# Fitting a helical minibinder to a methyltransferase

A phenylalanine stands out at this site on a class I SAM-dependent methyltransferase, its ring part of a hydrophobic patch bordered by charged side chains. A 63-residue minibinder with two helices was varied against this surface. The structures and every rise or fall in binding were computed, and none was checked by experiment.

Target sequence: MDFERTFDNAAAAYDRARPEYPDELYRDLLRYRSMDERSRALEIGVGTGKASAPILATGCSLIGIEPGETLAAMAREKLGRHNNFSLLVQTLQESDFPPESFDLIYAATAFHWIPEEYGYPKVYELLRHGGVFARFAYHAAQDSSRPRLAEEIQELYDRLMPRTGKAKGFGEADAQALAQTALRYGFADAEYHLYRFPRDFTAEGYMLLLSTYPDHMNLEAENRERLFRGIYDAIERHGGVITVNYIVDLELARKE

Starting binder: SLEEAKDNFFKKFFNFLDRFKEERPKKKGSKEQKEFLKKKDKELDELLKDYQKEKKEIKEKER

A model of the two together, with the target as the first chain:
């Protein structure tokens, strides 16, 4: 299913609800592979450009691809002043870059949409020798410091948005497995890094975040209202703030 | 009252979400779609700010 085009419909709200990636991630990436004005980078799934500016600041040439026309237009408005940035409205599958064109290829919360058996060989082909593939994404988990709030929210989901299985948290084993996947496709020197940061939301801000999720917006209107109001009230009963513990994973691999 | 302000916020919030889906211009990347998204982003910001201000004022009066 093509979720990349689904997010195009909610692009602006999604961008406002999501955090920036931590500066430490870019420092670790650039320590692993330095970039300068002679370097070339490809960003897969530019979105609204949250991960583009730190790479552009190295002075490298950055080509972005983004299949969502609304997201691409937003990224062009944000980044179009940079002479070293260009953007193509396309998927990776639609691209026709020459082999060995890039020193860095990276994807920020985008590579999980691409089939593994296609994506890794394609990235490997497009990288120069000594080039690097970086994939990173953020994941959210409830703060265990408010277990009664988390319990009340889970009861609402159980009643109003039931699922067949429990959501699985993202952890170190998951990052390690993602890093090791690249080794099966010819990459070397695999690394992974995890970054943890809490972010507080007001009850109103959390409603905005939830409204960016298609499964929440696809609920029947009455159940959606009950869910949103119930979560809002739960947050207000527990001090008016909910903390989301973001985990960002960075996986790095080198084409020797 | 605080309950009245909350009900009004949710009425506006869900109406906004439903109208956003219904009124979105179909032609992706168009000038009309870009202006629509800009207007809707501003409208949402104002909705959230207005409610948060009203909520604070009501809570201060109820203390």
């Amino acid at each position: 299913m093509d979720f990349e085009r689904t997010f195009d419909n909610a692009a602006a709200a999604y961008d406002r609800a999501r955090p920036e990636y931590p500066d430490e991630l870019y420092r670790d990436l650039l320590r692993y592979r330095s970039m300068d004005e002679r370097s070339r980078a490809l960003e897969i799934g530019v979105g609204t450009g949250k991960a583009s500016a730190p790479i552009l600041a190295t002075g490298c040439s950055l080509i972005g691809i983004e299949p969502g026309e609304t997201l691409a237009a937003m990224a062009r408005e944000k980044l179009g002043r940079h002479n070293n940035f260009s953007l193509l409205v396309q998927t990776l599958q639609e691209s026709d870059f020459p082999p060995e064109s890039f020193d860095l290829i990276y994807a920020a919360t985008a590579f999980h949409w691409i089939p593994e058996e296609y994506g890794y060989p394609k990235v490997y082909e497009l990288l120069r020798h000594g080039g690097v593939f970086a994939r990173f994404a953020y994941h959210a988990a409830q703060d265990s410091s408010r277990p009664r709030l988390a319990e009340e929210i889970q009861e609402l989901y159980d009643r109003l948005m039931p699922r067949t299985g429990k959501a699985k948290g993202f952890g170190e084993a998951d990052a390690q497995a993602l890093a090791q996947t690249a080794l099966r496709y010819g990459f070397a020197d695999a690394e992974y890094h995890l970054y943890r940061f809490p972010r507080d939301f007001t009850a109103e801000g959390y409603m905005l975040l939830l409204s960016t999720y298609p499964d929440h917006m696809n609920l029947e209107a009455e159940n959606r209202e009950r869910l949103f109001r119930g979560i809002y009230d739960a947050i207000e009963r527990h001090g008016g703030v909910i903390t989301v513990n973001y985990i960002v994973d960075l996986e790095l691999a080198r084409k020797e | 009252s605080l309950e009245e302000a909350k009900d009004n916020f949710f009425k506006k919030f869900f109406n906004f979400l439903d109208r956003f889906k219904e009124e979105r211009p179909k032609k992706k990347g168009s000038k009309e779609q870009k202006e629509f998204l800009k207007k809707k982003d501003k409208e949402l910001d104002e909705l959230l700010k207005d409610y948060q201000k009203e909520k604070k004022e009501i809570k201060e009066k109820e203390r």

That ring, target Phe228, lay against Phe10, Phe13 and Phe14 on the binder's first helix, while binder Asp7 and Asp18 paired with target Arg229 and Arg224. The second helix ran from target Thr70 past Arg16 to Glu204. This binder served as the first running best.

Design 1. The Leu48→Tyr and Lys59→Gly variant was predicted to bind far less strongly than the running best. On the second helix, Leu48 had grazed target Arg16, Glu204 and Leu208, and Lys59 had grazed Glu236. No reliable placement emerged, so crowding by tyrosine and loosening of the helix by glycine both remained possible causes.

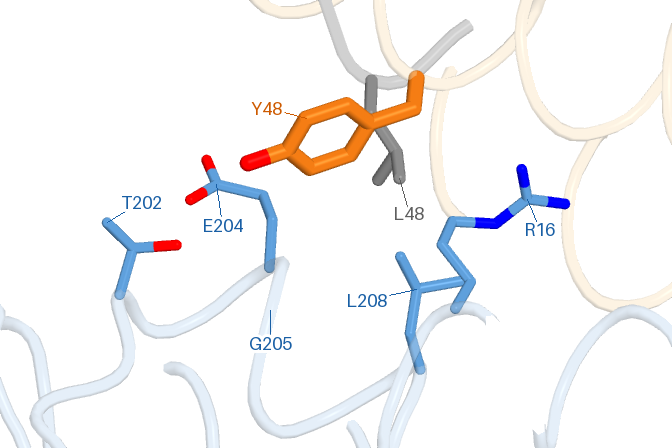
Leu48→Tyr near target Arg16, Glu204 and Leu208, with the old side chain gray, the new one orange and target residues blue. Only one of the repeated predictions is pictured each time, with dashes for its possible hydrogen bonds; a bond that most other predictions lack is treated as absent in the text.

Design 2. With Phe14→Glu, predicted binding worsened sharply. The ring had rested against target Arg224, Glu225 and Phe228, and the variant could not be placed with confidence. An acid was probably a poor substitute for a broad nonpolar surface beside Phe228.

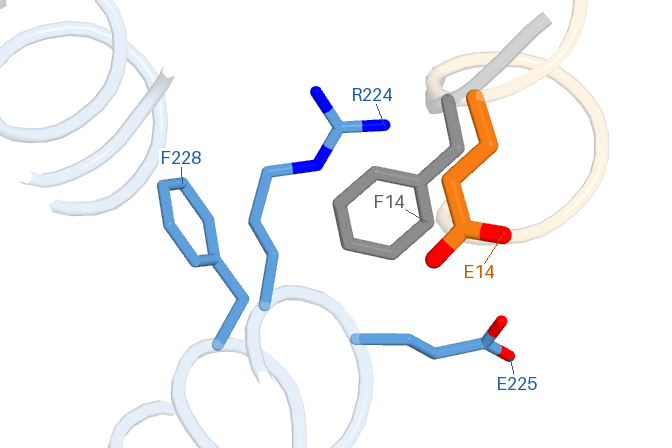
Phe14→Glu laid onto the earlier pose, beside target Arg224, Glu225 and Phe228.

Design 3. The computed call for Tyr51→Phe with Lys55→Phe was a large loss. Tyr51 had touched target Glu204 and hydrogen-bonded to Tyr232, while Lys55 formed salt bridges with Glu204 and Glu236. Phenylalanine offers neither hydroxyl nor charge, a plausible explanation, although the variant's pose was uncertain and neither change was isolated.

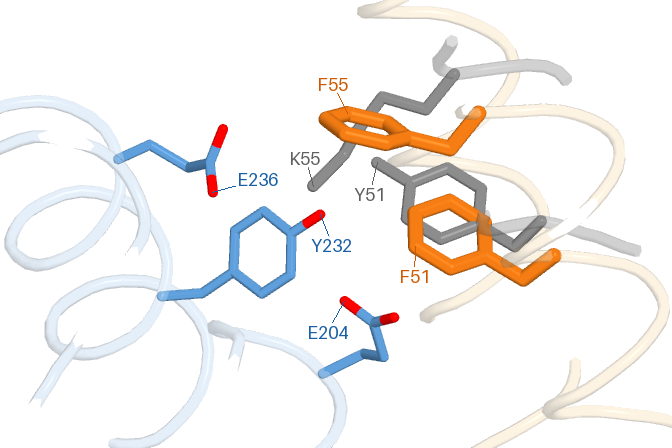
Tyr51→Phe and Lys55→Phe with target Glu204, Tyr232 and Glu236.

Design 4. For Gln33→Leu, modelled binding was stronger than that of the running best. This position, early in the second helix, traded a hydrogen bond to target Thr70 for a faint touch. The contacts did not explain the gain, and the change was carried forward.

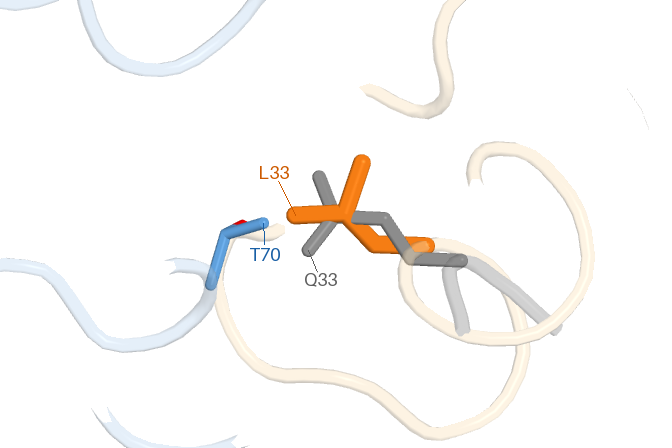
Gln33→Leu beside target Thr70.

Design 5. The Arg24→Met and Asp45→Glu variant was expected to bind about as strongly as the running best, and was not kept. Late in the first helix, Met24 still touched target Asn9 but lacked arginine's hydrogen bond to it and salt bridge to Asp8. Glu45 lost aspartate's bridge to target Arg16, and the binder shifted. Those polar links seemed dispensable here.

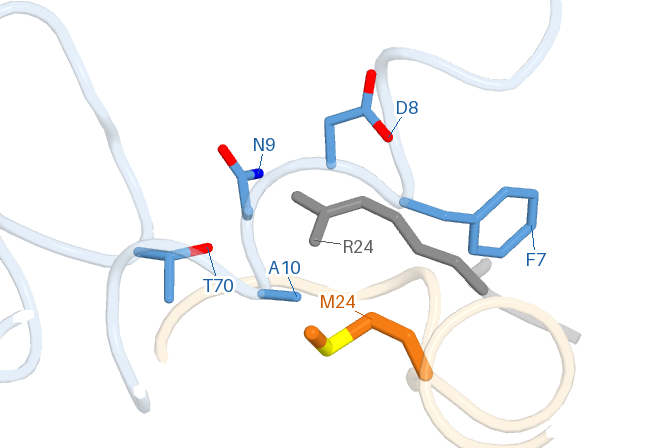
Arg24→Met near target Asp8, Asn9 and Ala10.

Design 6. With Phe14→Glu and Asp41→Pro, computed binding fell steeply. Glu14 formed a salt bridge with target Arg224 but lost Phe228. Pro41 touched target Ala13 and Tyr14 instead of Ala12, giving up a bridge to Arg16. Proline may also have distorted the second helix, though the glutamate had already been damaging alone.

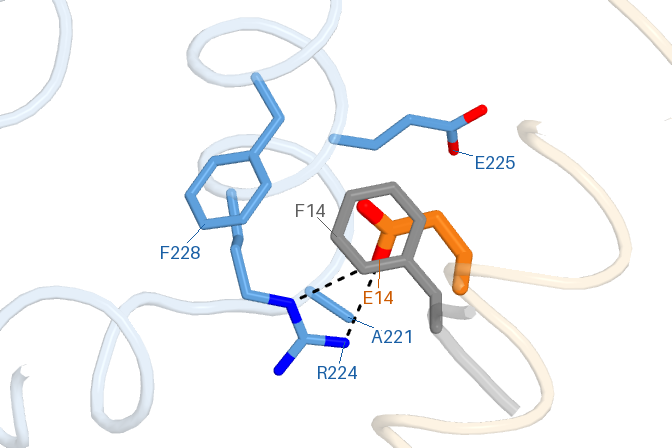
Phe14→Glu with target Ala221, Arg224, Glu225 and Phe228.

Design 7. The prediction for Phe14→Glu alone, now in the Leu33 binder, was a large loss. No dependable pose replaced the ring's packing against target Arg224, Glu225 and Phe228. This reinforced the inference that position 14 needed its hydrophobic bulk.

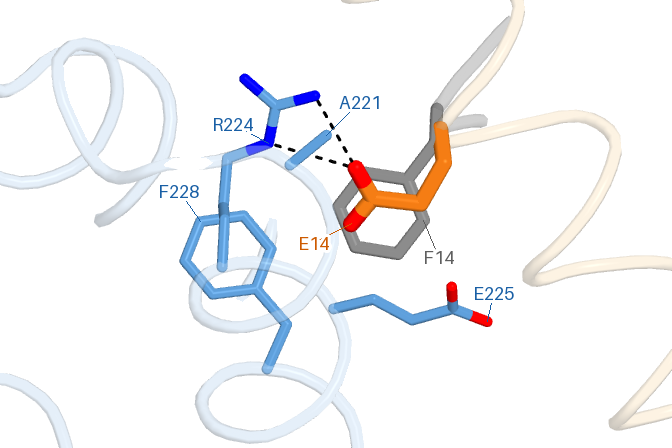
Phe14→Glu amid target Ala221, Arg224, Glu225 and Phe228.

Design 8. For Phe9→Arg with Lys55→Tyr, predicted binding was far weaker than that of the running best. Both original residues had engaged target Glu204, Phe9 by packing and Lys55 by a salt bridge, with the lysine also reaching Glu236. Disturbing both helices there may have been costly, but the variant had no trustworthy pose to show it.

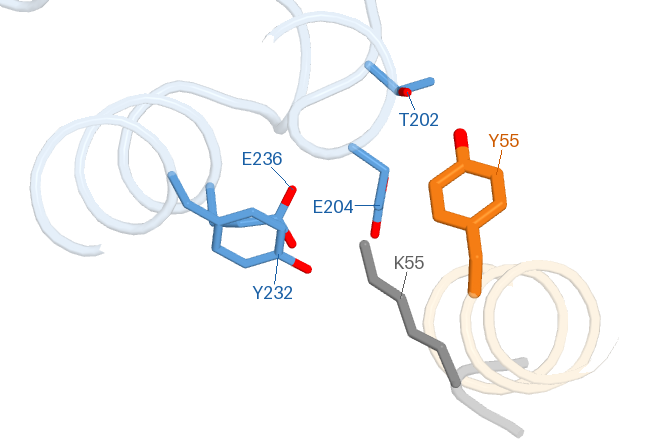
Lys55→Tyr laid onto the earlier pose, near target Glu204, Tyr232 and Glu236.

Design 9. The Lys27→Ile variant was modelled to bind more strongly than the running best, and replaced it. Neither residue at this loop position held a steady target contact. Elsewhere, binder Arg24 gained a salt bridge to target Glu69 and binder Asp41 a backbone hydrogen bond to target Arg16, so the benefit was perhaps indirect.

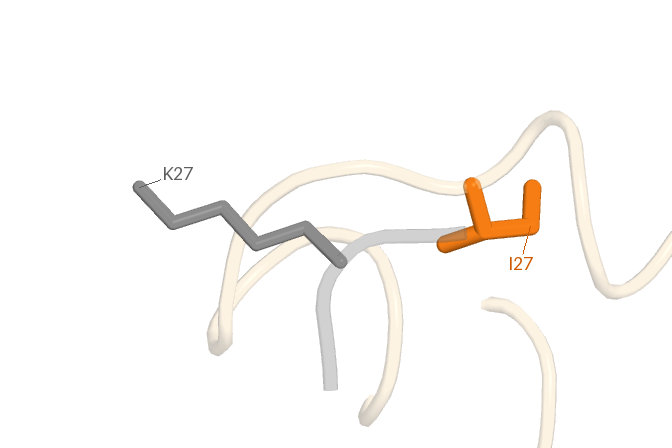
Lys27→Ile with the old binder laid onto the new pose and no target residue close enough to draw.

Design 10. With Leu17→Asn, predicted binding worsened greatly. On the first helix, leucine had lain against target Ser211 and Met217, but asparagine kept only Met217. The binder shifted, its Lys21 gaining a hydrogen bond to target Asn218 while its Arg24 lost Glu69. The cost may have lain in this rearrangement as much as in the side chain.

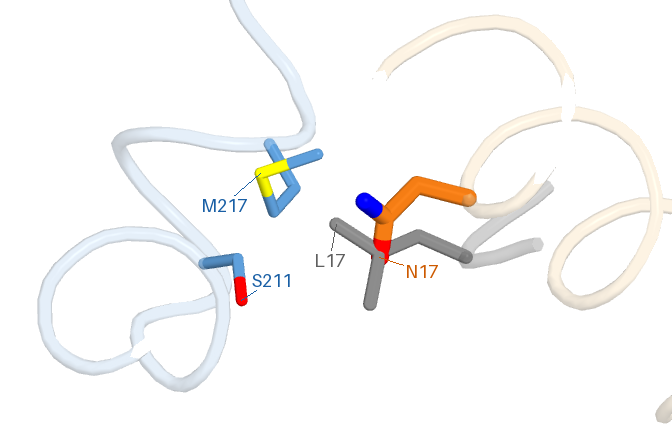
Leu17→Asn beside target Ser211 and Met217.

Design 11. The computed call for Leu44→Val with Lys55→Asn was a loss. Leucine had nestled against target Arg16 and Leu208, which the shorter valine hardly reached, and neutral Asn55 gave up the bridge to Glu204. Lost reach, lost charge or both could have been responsible.

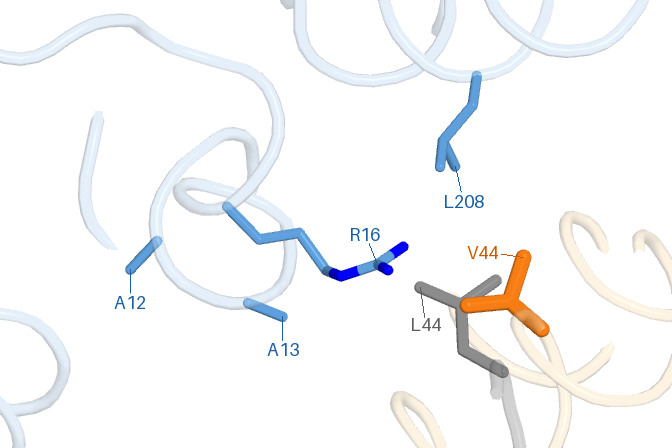
Leu44→Val near target Ala12, Ala13, Arg16 and Leu208.

Design 12. For Phe13→Ser with Phe14→His, modelled binding was far weaker than that of the running best. Phe13 had covered target Met207, Leu208 and Phe228, whereas serine only brushed Met207. His14 kept just a trace of contact with target Glu225. Neither reached Phe228, suggesting that these smaller, more polar residues had hollowed out the hydrophobic core.

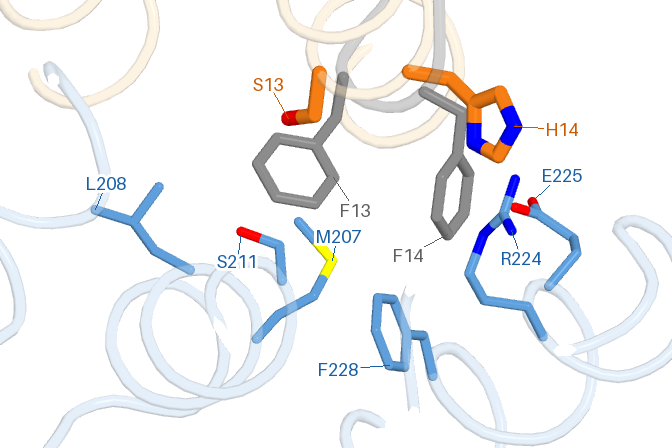
Phe13→Ser and Phe14→His with target Met207, Leu208, Glu225 and Phe228.

Design 13. The Arg24→Leu variant was predicted to bind about as strongly as the running best, and was set aside. A salt bridge to target Glu69 and a hydrogen bond to Thr70 gave way to packing against Ala10 as the binder moved. Nonpolar contact apparently made up for the polar links.

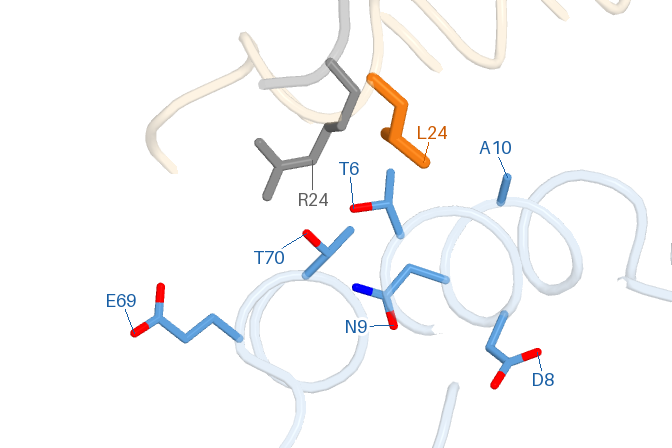
Arg24→Leu near target Asn9, Ala10, Glu69 and Thr70.

Design 14. With Asp7→Tyr, expected binding worsened. The aspartate, early in the first helix, had formed a salt bridge with target Arg229, which tyrosine only skimmed. Opposite charge seemed more useful here than another ring.

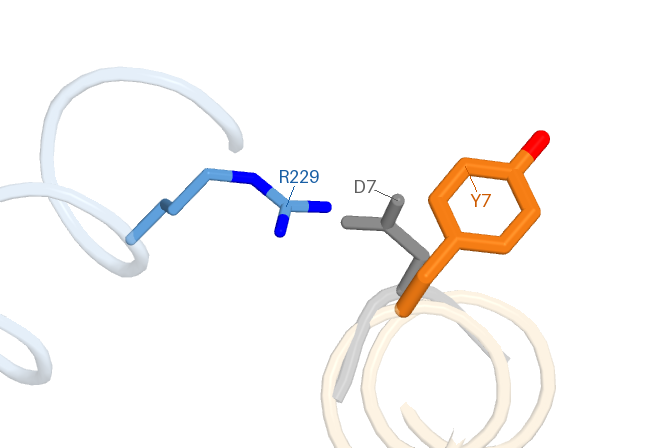
Asp7→Tyr beside target Arg229.

Design 15. The prediction for Leu37→Trp was a loss. From the second helix, leucine had touched target Thr70, and tryptophan added the stretch from Asp8 to Ala12. However, binder Phe16 and Phe20 lost target Ala12, and binder Arg24 swapped Glu69 for Asp8. The large ring may have won its contacts by displacing its neighbours.

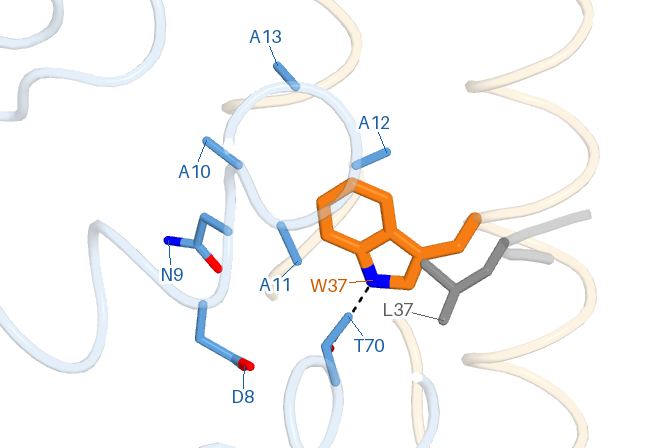
Leu37→Trp with target Asp8 through Ala13 and Thr70.

Design 16. For Arg24→Ala with Leu33→Tyr, computed binding was far weaker than that of the running best. Alanine lost the links to target Glu69 and Thr70. In a shifted pose, position 33 left target Glu69 and Ala73 to touch Thr70 and hydrogen-bond to Asn9. Arginine had been replaceable before, so alanine's short reach or tyrosine's bulk seemed likelier causes than lost charge.

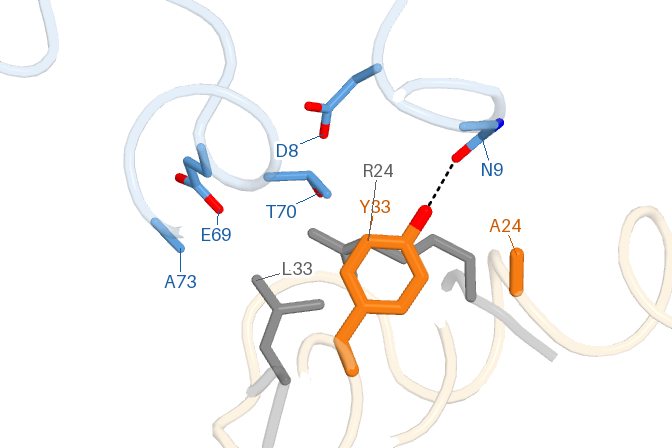
Arg24→Ala and Leu33→Tyr near target Asn9, Glu69, Thr70 and Ala73.

Design 17. The Leu17→Asn and Arg24→Leu variant was predicted to bind more strongly than the running best, and both changes were kept. Asn17 again held target Met217 without Ser211. Leu24 left Glu69 and Thr70 for Asn9 and Ala10, and as the binder shifted, both Leu24 and Ile27 made backbone hydrogen bonds to target Asn9. Binder Lys21 bonded to the backbone of Met217. Separately, these changes had been very harmful and neutral, respectively, so together they probably allowed a fit that neither reached alone.

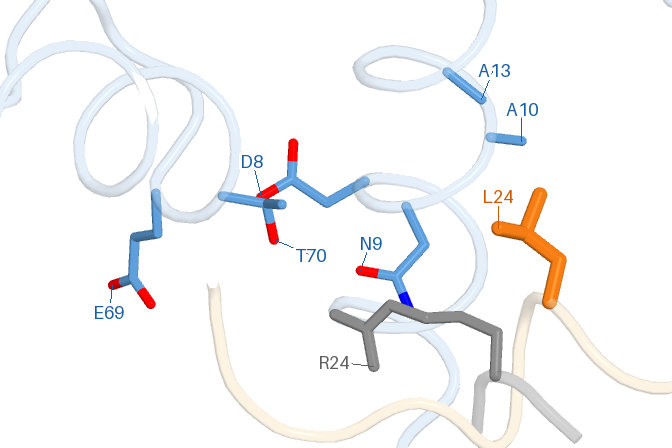
Arg24→Leu with target Asn9, Ala10, Ala13, Glu69 and Thr70.

Design 18. With Leu24→Glu and Leu48→Lys, modelled binding improved, and both were kept. Glu24 retained the packing and backbone hydrogen bond with target Asn9 but lost Ala10. Lys48 lay against target Glu204 and Leu208 as leucine had, and binder Lys21 gained a hydrogen bond to target Asn218. A positive charge near Glu204 may have helped, though no salt bridge from Lys48 appeared and neither change was tested alone.

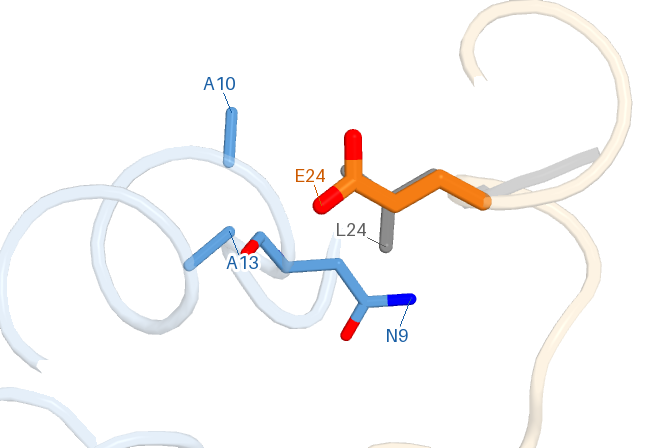
Leu24→Glu near target Asn9, Ala10 and Ala13.

Design 18 was the best overall, with predicted binding far stronger than at the start. Relative to the starting binder, it carried Leu17→Asn, Arg24→Glu, Lys27→Ile, Gln33→Leu and Leu48→Lys.

Final binder: SLEEAKDNFFKKFFNFNDRFKEEEPKIKGSKELKEFLKKKDKELDELKKDYQKEKKEIKEKER

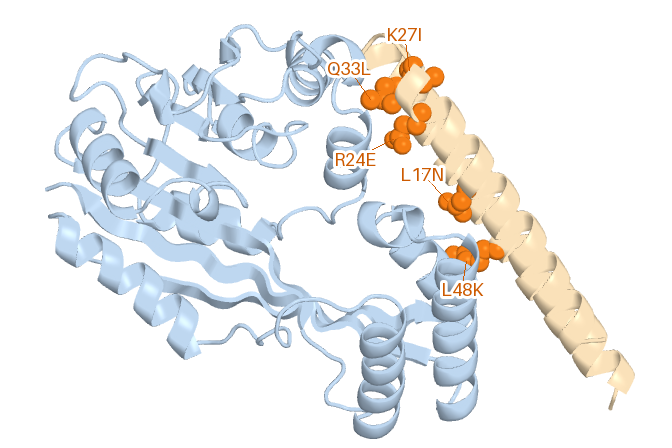
The final complex, with the target pale blue, the binder pale orange and side chains that differ from the start as orange spheres.

The predictions favored an aromatic core, with binder Phe10, Phe13 and Phe14 covering the patch around target Phe228 and Met207. Complementary charges bordered it: binder Lys6, Asp7 and Asp18 faced target Asp233, Arg229 and Arg224. On the second helix, the best design had a full-length leucine at 44 for target Leu208, Tyr51 to hydrogen-bond with target Tyr232, and lysines at 48 and 55 beside target Glu204.

Toward the loop, the predictions favored Ile27 and Leu33, along with backbone hydrogen bonds to target Asn9. Position 24 accepted quite different side chains, while Asn17 was favored only once Arg24 was also replaced. They argued against polar replacements in the aromatic core, losing the acid at 7 and placing tryptophan at 37. Designs that removed Lys55 or put proline or glycine into the second helix also fared poorly, although those changes were never tested alone.